Designing a nanobody against the protease Prp

A leucine on a surface strand, flanked in sequence by a glutamate and a lysine, marked the site we will be looking at. It belonged to our target, the ribosomal processing cysteine protease Prp from Bacillota. The binder was a nanobody of 118 residues.

The target sequence: MTRISFFQEGDLFTGFRAEGHTGYAPAGSDIVCAGISALLQSTVIALAELLAIPVELKTEKKTGLFICRLPAALTGEEREKADLLLRSAHRGLLRMADEYSEYLRVTIRGGGNNAETF

The starting nanobody: QVQLQESGGGLVQPGGSLRLSCIASGRTDDINTLGWFRQVPGKERTFVSGILWLFGSTYYVNSVKGRFTISRDRAKNTVYLQMNSLKPEDTAVYYCAAGDSFYKPDYWGQGTQVTVSS

Backbone model:
């Protein structure tokens, strides 16, 4: 199972943590894993290249860990645009979780606790 | 851990060019950012340029945009900084840096001196 948590401060998303493997099919044939990867990676690319935000990233191949966090020093406009991109990924992952609930779980983690995974 | 080794520094006239290299070794599987900082004596290290290792997205401080180009060779675990149109104010010790964040690198090289002088 892949578990994905979105970080939230106030009403704005600030990043995500994904961990684990879906176990839907073998590597190279796992369409659930491919879909999750496409949504998360395209979101990171949009943050980094379209918004020019120098995101913080952490990965571990053994565990399937993928963490993306917004830097602390963003303008209000940057935070609003980044929030829209993160919410787009969150919305898409919720739809996948409805279809593949044995392989994917999506949650929101609020309260300013952004240090859990660093 | 990760070890970083810079090379390519030297003395050059204003308007000249240099190419810095940084080779990463050790536990490099989970490298997320690589980049360059520079330090003038008596001042703190400041960000110059960086690259998201997996995605290839690049960042530059405004004073070097259009003159410096960062690139990577993933097969060789190497990042390059091509420095063109060098100015006396580019004189500094250049450090290779790696980590999860561009603003707080976890690993540093020993530095290479770049001197731009007539």
């Amino acid at each position: 199972m892949t578990r994905i948590s979105f970080f939230q401060e106030g009403d704005l998303f600030t990043g995500f943590r994904a961990e684990g493997h879906t176990g839907y099919a073998p590597a190279g044939s796992d369409i659930v894993c491919a879909g999750i990867s496409a949504l998360l990676q395209s979101t990171v690319i949009a943050l980094a290249e379209l918004l020019a935000i120098p995101v913080e990233l952490k990965t571990e191949k053994k565990t399937g860990l993928f963490i993306c966090r917004l830097p602390a020093a963003l303008t209000g406009e940057e935070r609003e645009k980044a929030d829209l991109l993160l919410r787009s990924a969150h919305r898409g992952l919720l739809r996948m979780a409805d279809e593949y609930s044995e392989y994917l779980r999506v949650t929101i983690r609020g309260g300013g606790n952004n240090a859990e995974t660093f | 851990q990760v070890q970083l080794q810079e090379s390519g520094g030297g003395l050059v006239q204003p308007g000249g060019s240099l190419r810095l290299s940084c080779i990463a070794s050790g536990r490099t599987d989970d490298i997320n950012t690589l980049g360059w900082f520079r330090q003038v004596p008596g001042k703190e290290r400041t960000f110059v340029s960086g690259i998201l290792w997996l995605f290839g997205s690049t960042y530059y401080v405004n004073s070097v945009k259009g003159r410096f180009t960062i690139s990577r060779d993933r097969a060789k675990n190497t990042v390059y900084l091509q420095m063109n149109s060098l100015k006396p104010e580019d004189t500094a010790v250049y450090y290779c840096a790696a980590g999860d964040s561009f603003y707080k690198p976890d690993y540093w090289g020993q530095g290479t001196q770049v001197t731009v002088s007539s």

Every structure and outcome here came from a model's prediction, not from an experiment. Residues are numbered sequentially along each chain, without an antibody numbering scheme.

That leucine was the target's L57, and all three binder loops reached it. From CDR1, N32 hydrogen-bonded to its backbone. From CDR2, L52 and F55 lay against it, with F55 extending to a neighbouring target helix. From CDR3, D100 paired with it backbone to backbone, while F102 and Y103 rested on the target's nearby P54. Each mutant was built on, and compared with, the best design so far, which I will call the baseline.

1. The first mutant combined F55->L in CDR2 with D100->S in CDR3, and its predicted grip on the target loosened greatly. The binder's F55 had covered the target's Q41, V44, I45 and L57, while D100 had lain along the target's L57 and K58. Both replacements were smaller, and serine also removed a negative charge. The mutant could not be placed reliably on the target, and this pair alone could not tell us which mutation was responsible.

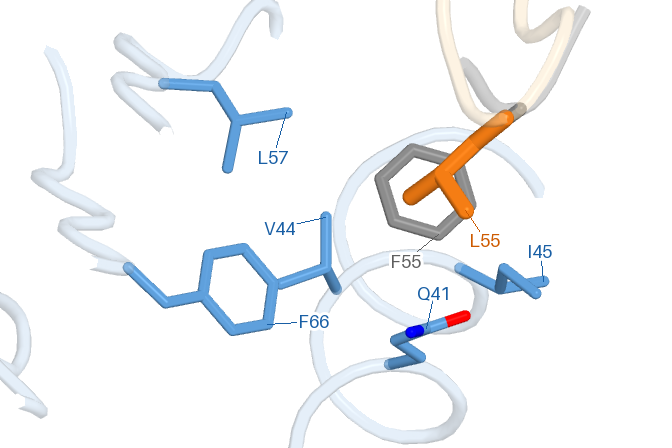
The binder's F55->L is shown with the old side chain in gray, the new one in orange, and target residues Q41, V44, I45, L57 and F66 in blue. Here and below, any dashes link polar atoms that lie close in one sampled model; only those that persist from model to model count as bonds in the text.

2. L52->I, in CDR2, left the nanobody a much weaker binder in the prediction. The original leucine had rested against the target's L57, and with isoleucine no dependable binding arrangement emerged. These side chains share their size and greasy character, but isoleucine branches closer to the backbone. I would infer that shape mattered here as well as hydrophobicity.

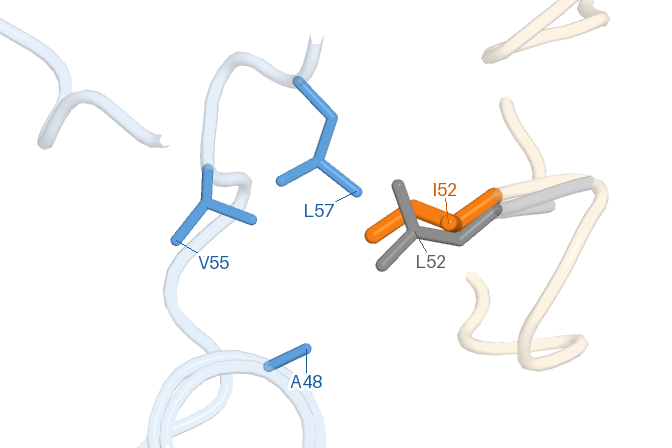
The binder's L52->I is shown beside target residues A48, V55 and L57.

3. The binder with D30->Y in CDR1 and Y103->D in CDR3 was expected to bind far less avidly than the baseline. D30 had touched the target's T59 and E60, and Y103 had leaned on the target's P54. Aromatic rings often sit well against proline, so aspartate may have been a poor substitute, though the added bulk at position 30 could also have hurt. The modelled complex was too uncertain to separate these explanations.

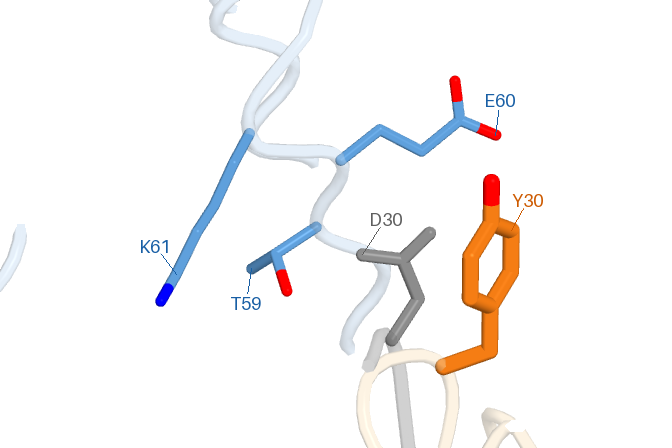
The binder's D30->Y is shown near target residues T59, E60 and K61.

4. Grafting F55->L alone onto the baseline sharply loosened its computed grip. Again the binder found no convincing position, so this mutation was enough to do the kind of damage we saw in the first mutant. Phenylalanine had spanned the gap from the target's helical V44 and I45 to its strand residue L57. Leucine probably lacked the reach and the broad, flat face to do the same.

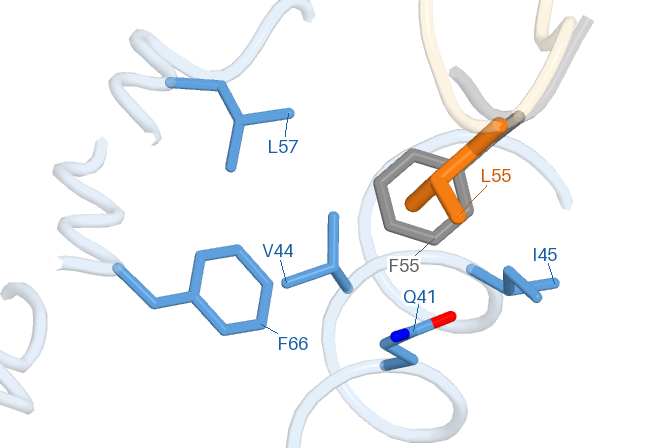
The binder's F55->L is shown among target residues Q41, V44, I45, L57 and F66.

5. Swapped into the baseline together, the CDR2 mutations F55->L and S57->Y severely impaired predicted binding. The binder's S57 had hydrogen-bonded to E49 on the target helix, and tyrosine would carry its hydroxyl much farther out. No trustworthy complex resulted. The new ring did not make up for the lost one, but we cannot say whether it did any harm of its own.

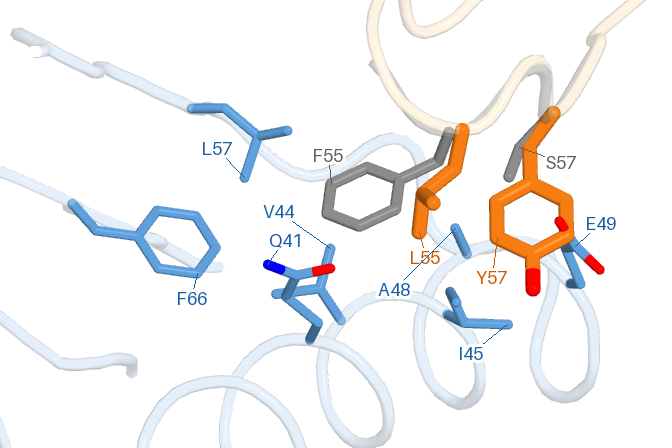
The binder's F55->L and S57->Y are overlaid on the earlier design's pose, with target residues including V44, I45, E49 and L57.

6. As a result of L52->I and Y59->M, both in CDR2, a great deal of predicted affinity was lost. The binder's Y59 had lain against the target's I53 and P54 and hydrogen-bonded to the I53 backbone. Methionine offered neither a ring nor a hydroxyl, and the mutant's placement was unresolved. Because L52->I had already been damaging alone, the cost of changing the tyrosine remained unknown.

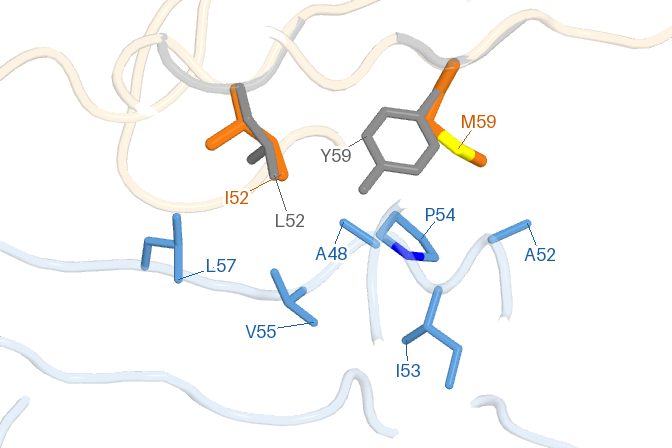
The binder's Y59->M and L52->I are overlaid on the earlier design's pose, with target residues A48, A52, I53, P54, V55 and L57.

7. With Y103->L in CDR3, the modelled grip on the target loosened. Tyrosine had sat firmly on the target's P54, whereas leucine only grazed that proline and the target's P71. Elsewhere the binder's N32 gained a hydrogen bond to the backbone of the target's T59, but that did not compensate. The likely lesson was that the proline preferred a flat ring as its partner.

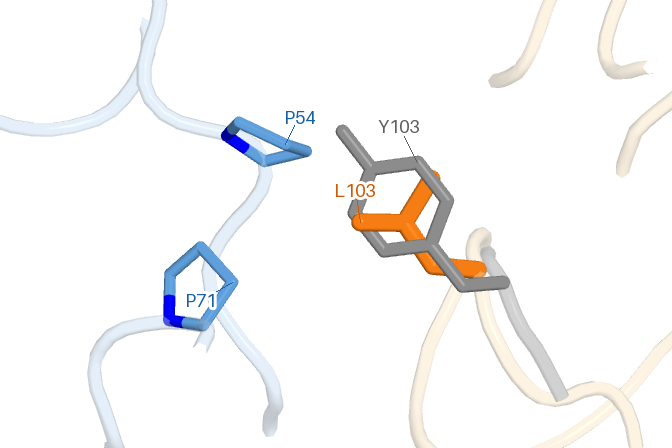
The binder's Y103->L is shown beside target residues P54 and P71.

8. D100->N, in CDR3, made the nanobody a stronger predicted binder. Asparagine kept the backbone hydrogen bond to the target's L57 and the contacts with L57 and K58, and it also reached F118, the target's last residue. Meanwhile the binder's N32 lost contact with the target's K58. A neutral amide may have been easier to settle beside leucine and phenylalanine than a charged carboxylate of similar shape. This mutant became the baseline, and N100 was carried forward.

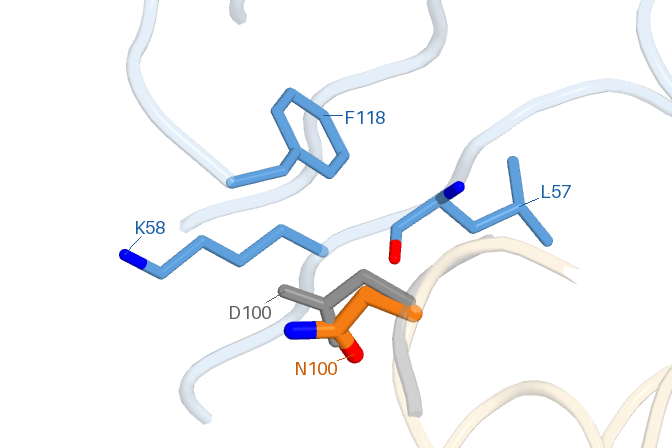
The binder's D100->N is shown with target residues L57, K58 and F118.

9. The binder with F55->G and S57->T in CDR2 was expected to bind much less avidly than the new baseline. In that baseline, F55 touched the target's F66 as well as its earlier partners, and S57 still bonded to the target's E49. The mutant had no well-defined binding mode. Deleting the whole ring seemed the likelier cause, since threonine retained a hydroxyl, but neither mutation was tested separately.

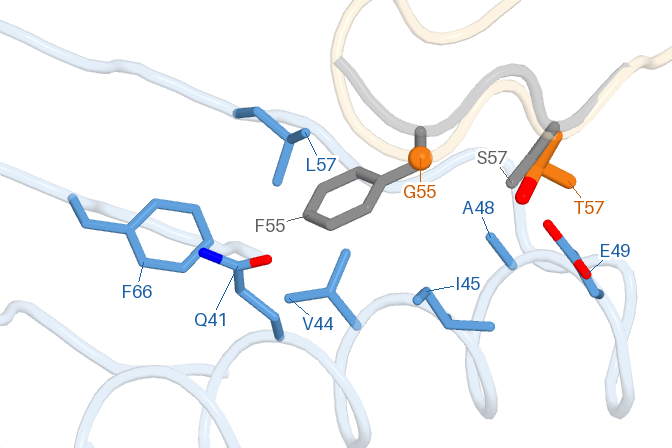
The binder's F55->G and S57->T are overlaid on the earlier design's pose, with target residues including V44, I45, E49, L57 and F66.

10. Grafting L52->N onto the baseline greatly weakened its predicted hold. This CDR2 leucine had been nestled against the target's V55 and L57, and without it the binder could not be positioned with any certainty. Asparagine is roughly similar in outline, but its amide needs hydrogen-bond partners, which those hydrocarbon side chains could not supply. That mismatch was a plausible reason for the loss.

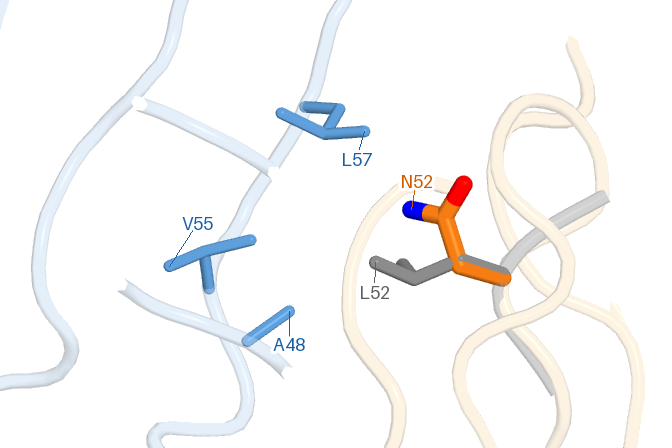
The binder's L52->N is overlaid on the earlier design's pose, with target residues A48, V55 and L57.

11. Swapped into the baseline, Y103->F in CDR3 did not appreciably alter computed binding. Phenylalanine rested on the target's P54 as tyrosine had, although the binder's F55 lost its contact with the target's F66. Set beside the leucine mutant, this suggested that the ring was useful and the hydroxyl dispensable. The baseline stayed as it was.

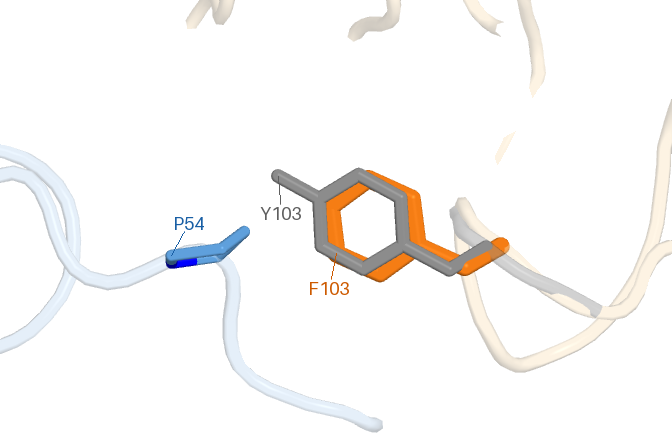
The binder's Y103->F is shown against the target's P54.

12. As a result of L54->M in CDR2 together with Y103->F in CDR3, predicted affinity was gained. The binder's L54 had made no consistent contact, and methionine just brushed the target's T59. F103 stayed on the target's P54, and the binder's F55 again lost touch with the target's F66. Since Y103->F alone had been neutral, the gain pointed to methionine, either by itself or in combination, though so light a contact hardly explained it. Both mutations entered the baseline.

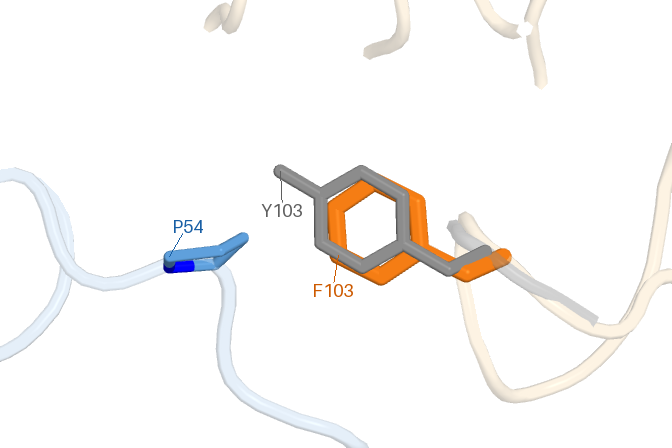
The binder's Y103->F, one of this mutant's two mutations, is shown beside the target's P54.

13. L52->T, in CDR2, left the nanobody a far weaker predicted binder. Leucine had still been lying against the target's L57, and the threonine mutant gave no credible complex. Threonine is shorter, more polar and branched near the backbone. Together with isoleucine and asparagine, it suggested that this position needed both the shape and the hydrophobicity of leucine.

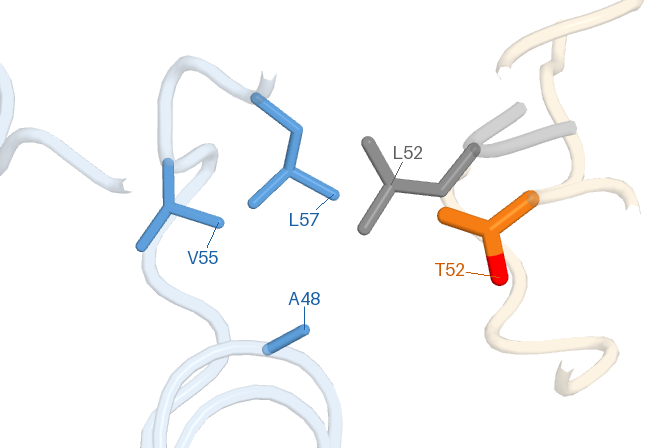
The binder's L52->T is shown near target residues A48, V55 and L57.

14. The binder with N32->I in CDR1 and F103->H in CDR3 was expected to bind far less avidly than the baseline. N32 had touched the target's L57 and hydrogen-bonded to its T59, and an isoleucine side chain cannot form such bonds. Histidine offered the target's P54 a smaller, more polar ring. Either mutation could have mattered, and the mutant's contacts were too uncertain to read.

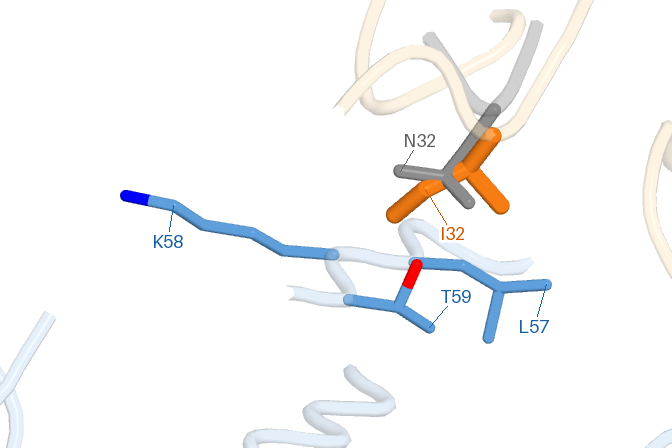
The binder's N32->I is shown alongside target residues L57, K58 and T59.

15. Grafting S101->N onto the baseline left its modelled grip essentially unchanged. Both side chains at this CDR3 position lay against the target's E56. The binder's neighbouring N100 stopped packing against the target's L57 and F118 at no evident cost, which cautioned against crediting its earlier benefit to the F118 contact alone. The baseline kept serine.

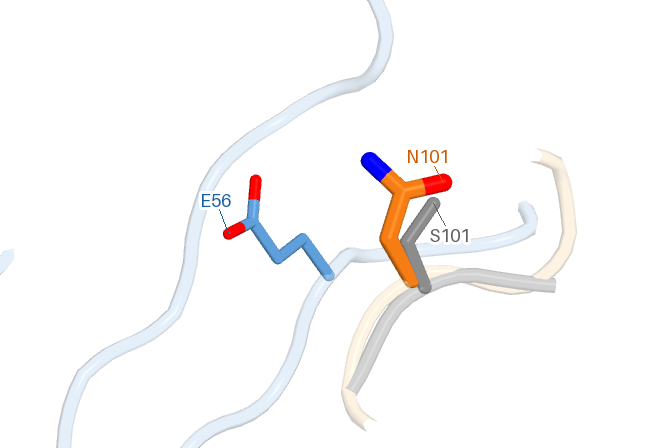
The binder's S101->N is shown next to the target's E56.

16. Swapped into the baseline, Y59->Q in CDR2 and N100->M in CDR3 badly impaired predicted binding. By now the binder's Y59 covered the target's A48, A52, I53 and P54, while keeping its hydrogen bond to the I53 backbone. Flexible glutamine may have covered that surface poorly, and methionine may have fitted less well beside the target strand. With no reliable structure for the pair, the blame could not be divided.

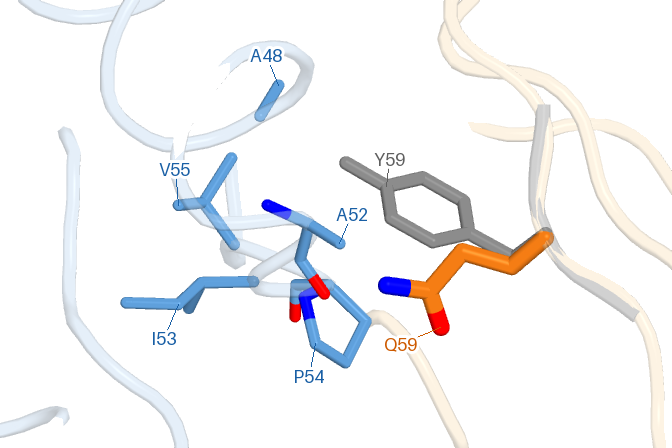
The binder's Y59->Q is overlaid on the earlier design's pose, with target residues A48, A52, I53, P54 and V55.

17. As a result of N32->F in CDR1 and Y59->F in CDR2, much of the computed affinity was lost. The original residues had hydrogen-bonded to the target's T59 and the backbone of its I53, respectively. Both mutations removed polar groups, and the first added considerable bulk. The binder had no settled position, so lost hydrogen bonds and crowding both remained possible causes.

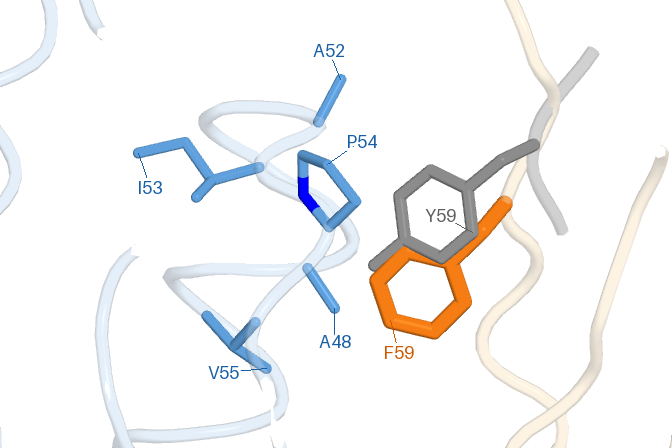
The binder's Y59->F is shown with target residues A48, A52, I53, P54 and V55.

The best design overall was therefore the twelfth mutant, carrying L54->M, D100->N and Y103->F. It was predicted to bind far better than the starting nanobody, and its interface was modelled with confidence.

Its sequence: QVQLQESGGGLVQPGGSLRLSCIASGRTDDINTLGWFRQVPGKERTFVSGILWMFGSTYYVNSVKGRFTISRDRAKNTVYLQMNSLKPEDTAVYYCAAGNSFFKPDYWGQGTQVTVSS

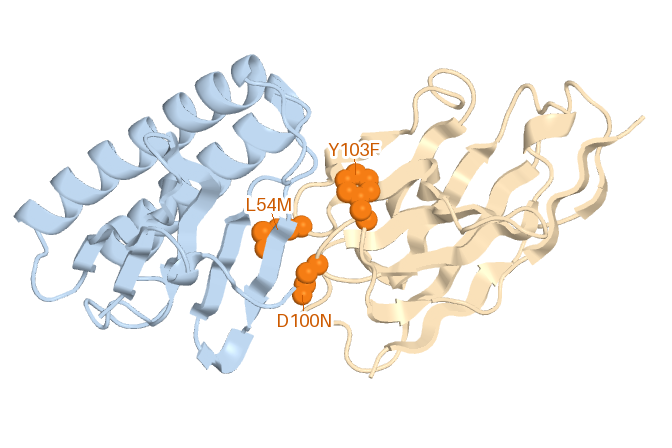
The whole final complex is shown with the target in pale blue, the binder in pale orange, and the side chains that differ from the start as orange spheres.

So what did this target want from a binder? The predictions favored a closely fitted hydrophobic centre, with the binder's L52 against the target's L57 and the binder's F55 bridging from that leucine to the helix. Along the target strand, they preferred neutral asparagine to aspartate at binder position 100, and accepted serine or asparagine at 101. Over the target's P54 they favored phenylalanine or tyrosine at binder position 103, and methionine at binder position 54 helped in the company of F103.

Around that centre, the best design retained hydrogen bonds from the binder's N32, S57 and Y59 to the target's T59, E49 and I53 backbone, respectively. Those binder residues were only ever mutated alongside another, so the case for keeping each was less direct. What the predictions argued against most clearly was replacing the binder's L52, even with its isomer, or giving up the aromatic ring at binder position 55 or 103.